Student: The target is a putative PAS/PAC sensor protein from Geovibrionaceae, with this sequence: MTDFFKQMIEKTSDGIMYVSVDGTIQYWNRGCELIFGISAKQAIGENLDIIIPERHRERHWTGFNKTARTGESAYADKMLSVPALSASGEKLVIEFSMQMIEEGGEVVGFSSIVRNITEKRGK

The binder is an antibody Fv that starts as: VH: EVQLVQSGAEVKKPGASVKVSCKASGYTFTGYYMHWVRQAPGQGLEWIGYIIPRSGSTTYRRKFQGRVTMTADTSTSTVYMELSSLRSEDTAVYYCARTGDDVIGFGYWGQGTLVTVSS VL: DVQVTQSPSSLSASVGDRVTITCRSSQSNDDENEKDGLSWYLHKPGKAPQLLIYEASNRASGVPDRFSGSGSGTDFTLTISSLQPEDFATYYCQQEWDGHRTFGQGTKVEIK

Predicted complex (target, then binder):
């Protein structure tokens, strides 16, 4: 892999992550580390629940599972705003988009681009 | 084709424990919480709590805290609910339930397990 | 803890009647970024409960259009526009709050 693709992903202030269909974090860029305060070493292998407030988890997974089952790509065209948590338990509002990732015609996971909008929404 | 199949009826004495199973099929077991609800004779529905099968994390209604234990076996796609220190008022039909597709309401239910507590 | 109260506890009705059941939650679920977590169920003896309405007003798949839900905040209503023989049952509302659920005490709809 050429180094410039890695630098593009690692130098953006936007969070970029990849999660498997069961919600396991498999990639976590520096943008995610800055937004959530969770290092890649801490995040990779964990479930995405670590950034989802407990009260929103069941609703989140209901929507996630619908997308994984239906293959619906409508979310790829939209930025959605949702509550999230930092490592310290600080409440965040994030804006994200999501893309299905396929191998051999099967959905194997989802990538997301994430932006912290807490200051915009709090004001 | 989501199915939740529960273990058979149980008769127990006061002070004993009961363990009810709920075997799931037709969906990704670790993708959804599993809830438990009961109904005592002549009474309404009562939510007990849930388990997150992926992590084993549980949340119980305060009334049941300390008496209920839920566990999940991902290798068999089965959730268990154990209720200890049984009393006569624990006589009820116990249901496992899952949210419906895309909704927060319980769209899928087990067939129910009658637990009778009598001396 | 959130308390949920249904009214009435029971009612008698004839086939073809319009039936209205109310549900009051002690806590509003109207967060800016959340939908109401209020569901309605139908329950007959010997059967598992059946989801009728979710998020206050959405009919679950396969539920006839004579069933409708309305309301927001703390006050919710289930309406059966023209009662059918199969609709004699006990109805429950259920409020979701922080992953928890509280059922109302139930409303028994009996044949007149």
């Amino acid at each position: 892999m050429t180094d410039f693709f890695k630098q593009m992903i690692e130098k953006t202030s936007d969070g970029i992550m990849y999660v498997s269909v069961d919600g396991t974090i498999q990639y976590w860029n520096r943008g995610c580390e800055l937004i959530f305060g969770i290092s890649a070493k801490q995040a990779i292998g964990e479930n995405l629940d670590i950034i989802i407030p407990e009260r929103h988890r069941e609703r989140h997974w209901t929507g996630f599972n619908k997308t994984a089952r239906t293959g619906e790509s409508a979310y790829a065209d939209k930025m959605l705003s949702v509550p999230a948590l930092s490592a310290s338990g600080e409440k965040l509002v994030i804006e994200f988009s999501m893309q299905m990732i396929e191998e051999g015609g099967e959905v194997v996971g989802f990538s997301s681009i994430v932006r912290n909008i807490t200051e915009k929404r709090g004001k | 084709e989501v199915q939740l199949v529960q273990s058979g009826a149980e008769v127990k004495k006061p002070g004993a424990s009961v363990k009810v199973s709920c075997k799931a099929s037709g969906y990704t077991f670790t993708g959804y919480y599993m809830h438990w609800v009961r109904q005592a004779p002549g009474q309404g529905l009562e939510w007990i709590g849930y388990i997150i099968p992926r992590s084993g994390s549980t949340t119980y209604r305060r009334k049941f805290q300390g008496r209920v234990t839920m566990t999940a076996d991902t290798s068999t796609s089965t959730v268990y609910m154990e209720l200890s220190s049984l009393r006569s008022e624990d006589t009820a039909v116990y249901y496992c339930a899952r949210t419906g597709d895309d909704v927060i309401g319980f769209g899928y239910w087990g067939q129910g397990t009658l637990v009778t507590v009598s001396s | 803890d959130v308390q949920v109260t249904q009214s009435p506890s029971s009612l008698s009705a004839s086939v073809g009647d319009r039936v209205t059941i109310t549900c009051r939650s002690s806590q509003s679920n109207d967060d800016e970024n959340e939908k109401d977590g209020l569901s309605w169920y139908l329950h007959k003896p010997g059967k598992a409960p059946q989801l009728l309405i979710y998020e206050a007003s959405n009919r679950a798949s396969g539920v006839p259009d004579r069933f409708s839900g309305s309301g927001s905040g703390t006050d919710f209503t289930l309406t059966i526009s023209s009662l059918q023989p199969e609709d004699f049952a006990t109805y429950y509302c259920q409020q979701e709050w922080d992953g928890h659920r509280t059922f109302g005490q139930g409303t028994k709809v009996e044949i007149k």

Where on the target does it sit?

Tutor: On a mostly helical surface that includes target R55, H56, E58, R59, N65, K66 and R69. Numbering is sequential along each chain, with no antibody scheme. Every structure and every verdict on binding here is computed, not measured.

Student: Step one makes heavy Y to P at position 33 and I to V at position 104, with light E to R at position 96 and G to D at position 99. What happens?

Tutor: Heavy Y33 rests on target R57 and E58, and heavy I104 on E58 and R59. Light E96 forms a salt bridge with target R59, and light G99 grazes E58. The set is predicted to be severely damaging. No reliable pose emerges, though a lost ring and like charges near target E58 and R59 are plausible causes.

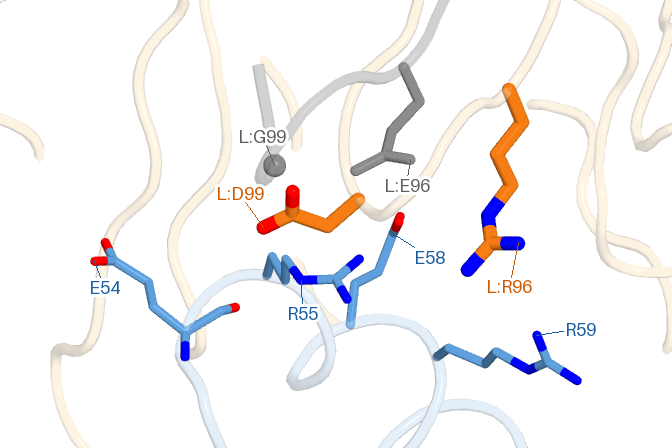
Light G to D at position 99 and E to R at position 96, with old side chains gray, new ones orange, and target E54, R55, E58 and R59 blue. Each close-up shows one of several predicted models, with close polar atoms joined by dashes; some don't hold up in repeat predictions, and the text doesn't count them.

Student: What about light N to D at position 33 and E to H at position 34?

Tutor: Light N33 has no stable contact, and light E34 only brushes target H56. The pair is predicted to be harmless but no improvement, so the parent sequence stays. Neither new residue engages the target, while heavy R54 trades its salt bridge with target D49 for a hydrogen bond to the D22 backbone.

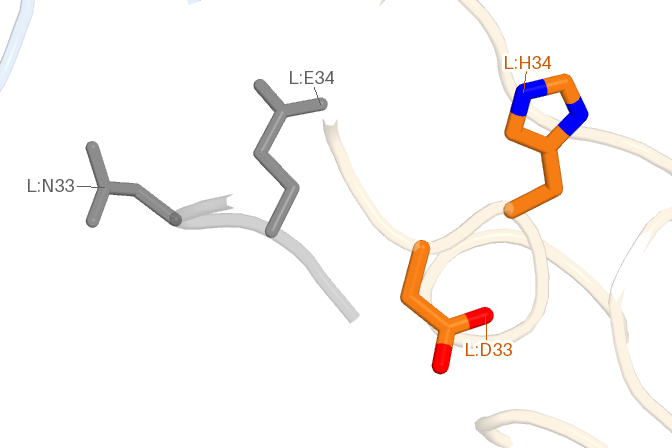
Light N to D at position 33 and E to H at position 34, with no target residue near enough to draw.

Student: And heavy Y to E at position 33, again with light E to H at position 34?

Tutor: The tyrosine lies against target R57 and E58; the light glutamate skims H56. This is predicted to be very harmful, leaving no dependable pose. Since the histidine is tolerated in step two, the likely culprit is the heavy mutation, which puts an acid beside target E58.

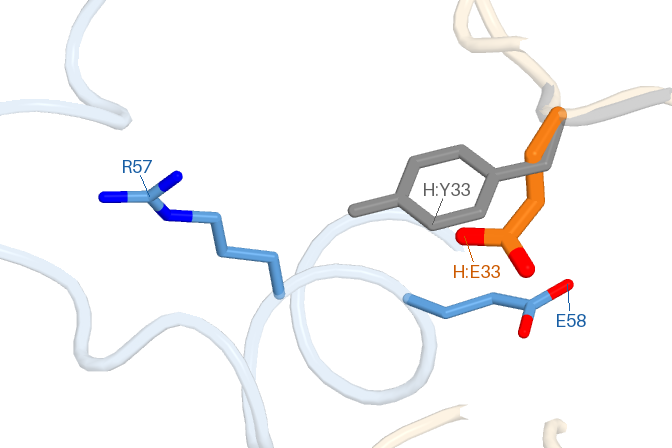
Heavy Y to E at position 33, with target R57 and E58.

Student: Step four makes heavy G to K at position 31 and V to S at position 103, with light E to L at position 34 and H to L at position 100.

Tutor: Heavy G31 hydrogen-bonds through its backbone to target N65. Heavy V103 and light E34 graze target T62 and H56 respectively, and light H100 has no regular partner. The combination is predicted to be advantageous and becomes the parent sequence. The new residues make only faint contacts. Elsewhere, heavy Y33 and I52 engage target E54, the light N33 backbone bonds to target R59, and heavy R54 lets go of target N47 and D49. No single mutation can take the credit.

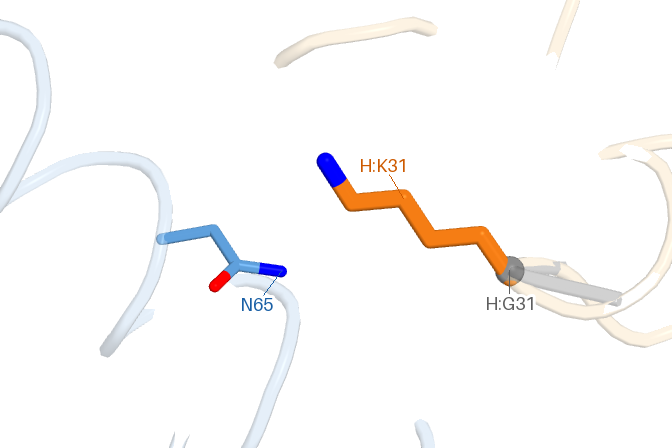
Heavy G to K at position 31, with target N65.

Student: How do heavy S to N at position 55 and light G to L at position 37 fare?

Tutor: Heavy S55 makes no lasting contact, and light G37 just reaches target R59. Predicted to be helpful, both mutations are carried forward. Light L37 packs against R59, perhaps covering the arginine's hydrocarbon stem, while heavy N55 stays unengaged. Heavy K31 gains hydrogen bonds to target N65 and the V21 backbone, which may also contribute, although heavy-chain contacts with target E54 fall away.

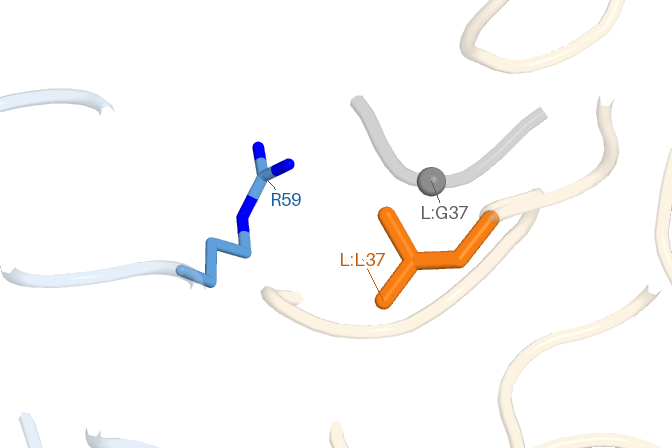
Light G to L at position 37, with target R59.

Student: Next come heavy R to S at position 54 and I to Y at position 104.

Tutor: In this parent sequence, heavy R54 again meets target N47 and pairs with D49, while heavy I104 lies on E58 and R59. The step is predicted to be highly damaging. The serine holds nothing, the tyrosine keeps only the R59 packing, and the pose shifts, with heavy K31 losing its bonds. Either the missing salt bridge or the bulkier ring could be responsible.

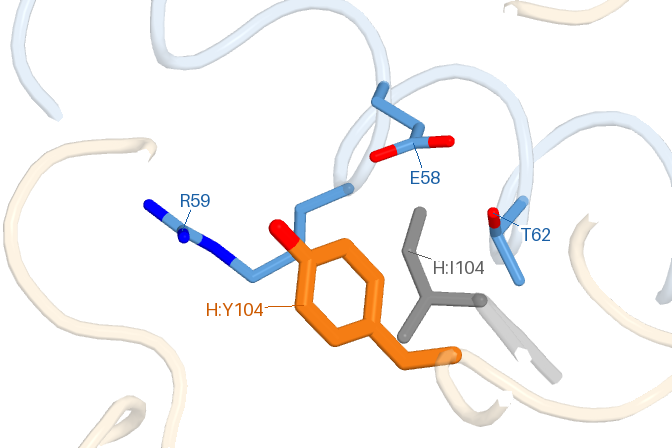
Heavy I to Y at position 104, with target E58, R59 and T62.

Student: What of heavy T to I at position 99 and D to E at position 101?

Tutor: Heavy T99 sits against target E58; heavy D101 leans on R69 and bonds to it through its own backbone. These are predicted to be tolerated, without gain, and are not kept. The isoleucine still meets E58, but the glutamate merely brushes target T62. In the shifted pose, a salt bridge from light D30 to target R59 may help offset lost heavy K31 contacts.

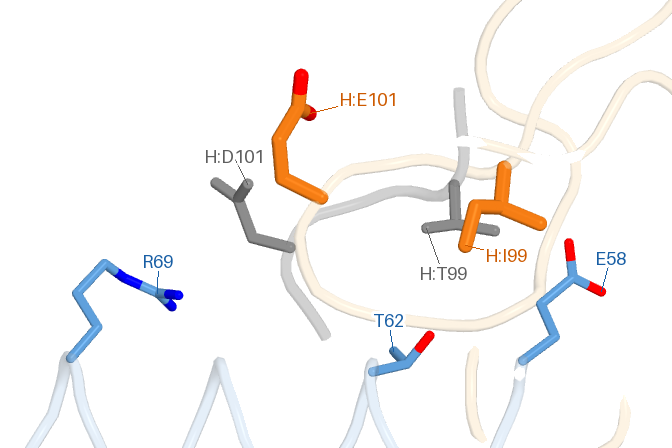
Heavy T to I at position 99 and D to E at position 101, with target E58, T62 and R69.

Student: Step eight makes heavy Y to T at position 33 and T to E at position 59, with light N to E at position 33 and D to I at position 98.

Tutor: Heavy Y33 rests on target E58, and the light N33 backbone bonds to R59. Heavy T59 and light D98 skim target E54 and R55 respectively. Together the mutations are predicted to be strongly harmful. Without a trustworthy pose the cause is uncertain, though the tyrosine is again missing.

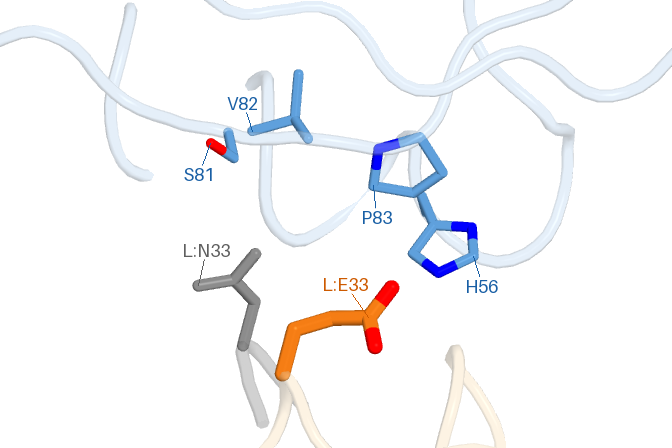
Light N to E at position 33, with target H56, S81, V82 and P83.

Student: And heavy Y to L at position 32 with Y to F at position 33?

Tutor: These tyrosines lie against target N65 and E58 respectively. Replacing them is predicted to be very damaging. Heavy L32 scarcely reaches N65, while heavy F33 packs against R57 and E58. Weaker N65 packing or the missing hydroxyl at heavy 33 might explain it; this step cannot separate them.

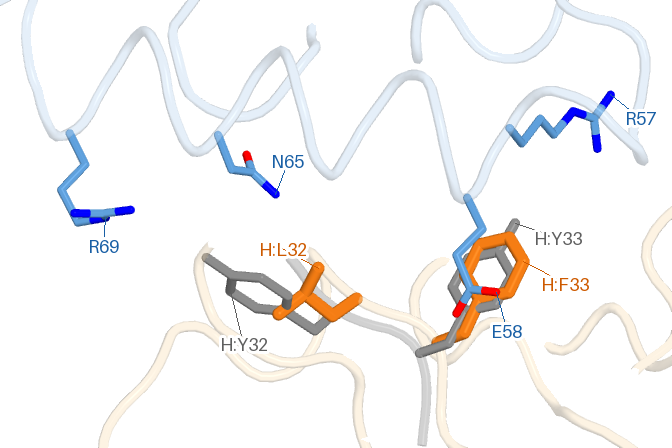
Heavy Y to L at position 32 and Y to F at position 33, with target R57, E58, N65 and R69.

Student: What about heavy I to V at position 52 and light L to D at position 34?

Tutor: Heavy I52 now has no stable contact, and light L34 rests on target R55 and H56. This pair is predicted to be advantageous, giving a new parent sequence. Light D34 hydrogen-bonds to H56 and forms a salt bridge with R59, although heavy I104 leaves target E58. A short acid plausibly suits this basic patch, but an indirect effect of heavy V52, still unengaged, cannot be excluded.

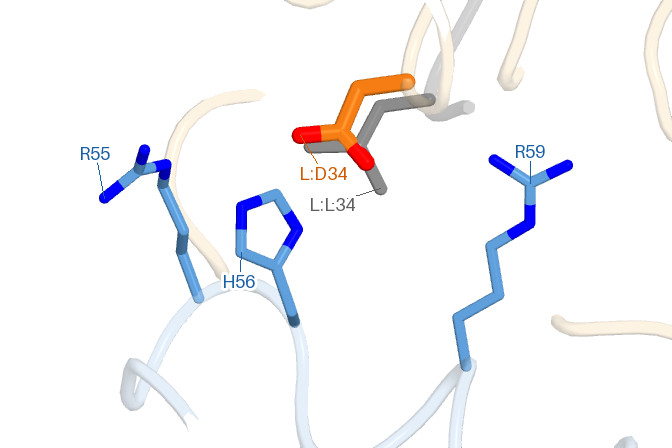
Light L to D at position 34, with target R55, H56 and R59.

Student: Step eleven makes heavy K to G at position 31 and T to I at position 99.

Tutor: Heavy K31 bonds to target V21 and N65, and heavy T99 touches E58. The change is predicted to be severely harmful. The glycine barely reaches N65, while the isoleucine keeps E58. Because that isoleucine is tolerated in step seven, losing the lysine is the likelier cause.

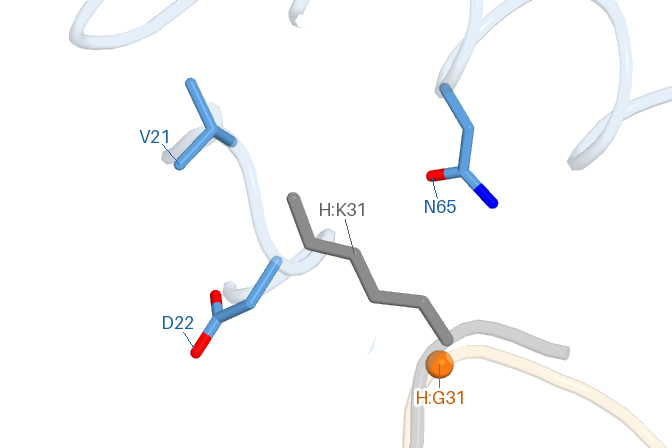
Heavy K to G at position 31, with target V21, D22 and N65.

Student: How about light D to T at position 31 and N to S at position 33?

Tutor: Light D31 grazes target R55, H56 and P83; the light N33 backbone bonds to R59. Predicted to be harmless but no better, they leave the parent sequence unchanged. The threonine disengages and the serine only brushes R59, perhaps balanced by a new salt bridge from light E32 to target R55.

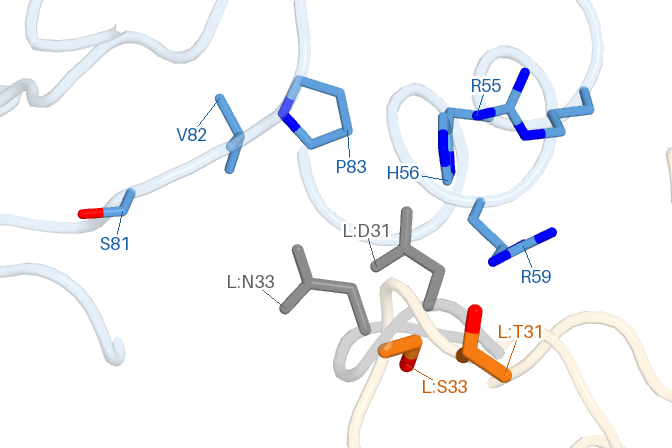
Light D to T at position 31 and N to S at position 33, with target R55, H56, R59 and P83.

Student: Next are heavy K to F at position 31, Y to L at position 33 and G to S at position 100, with light D to L at position 34.

Tutor: Heavy K31 holds target V21 and N65, heavy Y33 meets E58, and heavy G100 skims T62. Light D34 engages target H56 and R59. This set is predicted to be highly damaging. Heavy F31 still contacts V21 and N65, and heavy L33 and S100 keep their predecessors' partners, but light L34 holds nothing. The lost aspartate and tyrosine are both suspects.

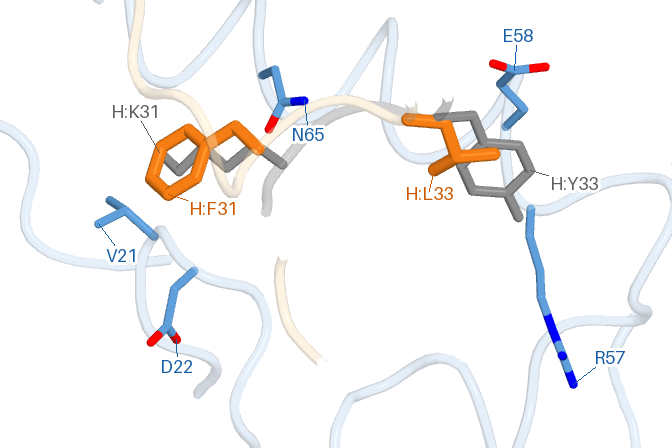
Heavy K to F at position 31 and Y to L at position 33, with target V21, D22, R57, E58 and N65.

Student: And heavy S to I at position 103 with light D to P at position 31?

Tutor: Heavy S103 lightly touches target T62, as light D31 does R55, H56 and P83. The pair is predicted to be harmful, though less so than the previous step. The isoleucine still grazes T62 and the proline has no partner. Despite some gains elsewhere, heavy Y32, T99 and D101 lose their packing, suggesting an indirect disturbance of the loops.

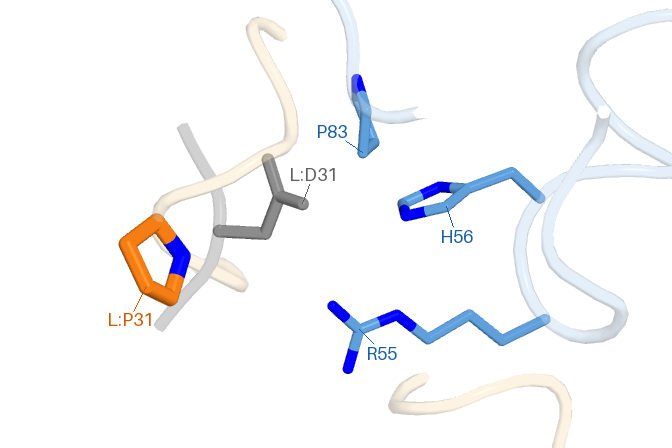
Light D to P at position 31, with target R55, H56 and P83.

Student: Which design comes out best?

Tutor: The one from step ten, which has a confidently modelled interface and is predicted to bind far better than the start. It carries heavy K31, V52, N55 and S103, and light D34, L37 and L100: VH: EVQLVQSGAEVKKPGASVKVSCKASGYTFTKYYMHWVRQAPGQGLEWIGYIVPRNGSTTYRRKFQGRVTMTADTSTSTVYMELSSLRSEDTAVYYCARTGDDSIGFGYWGQGTLVTVSS VL: DVQVTQSPSSLSASVGDRVTITCRSSQSNDDENDKDLLSWYLHKPGKAPQLLIYEASNRASGVPDRFSGSGSGTDFTLTISSLQPEDFATYYCQQEWDGLRTFGQGTKVEIK

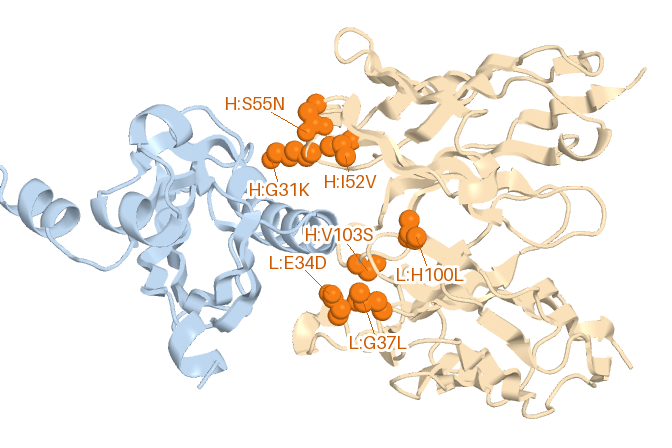
The whole final complex, with the target pale blue, the binder pale orange, and side chains that differ from the start as orange spheres.

Student: So what does this target want from a binder?

Tutor: The predictions favor surrounding target E58 and R59 with opposite charge and close packing. E58 takes a salt bridge from light R101, a hydrogen bond from heavy H35, and packing from heavy Y33 and T99. R59 takes a short acid at light 34, aliphatic side chains at light 37 and heavy 104, and a bond from the light N33 backbone.

Further out, they favor heavy K31 and Y32 against target N65, basic heavy R54 by target D49, and acidic heavy D102 by target K66 and R69. They argue against replacing heavy Y33, returning heavy 31 to glycine, or placing like charges beside target E58 and R59, though each warning rests on mutations made in combination.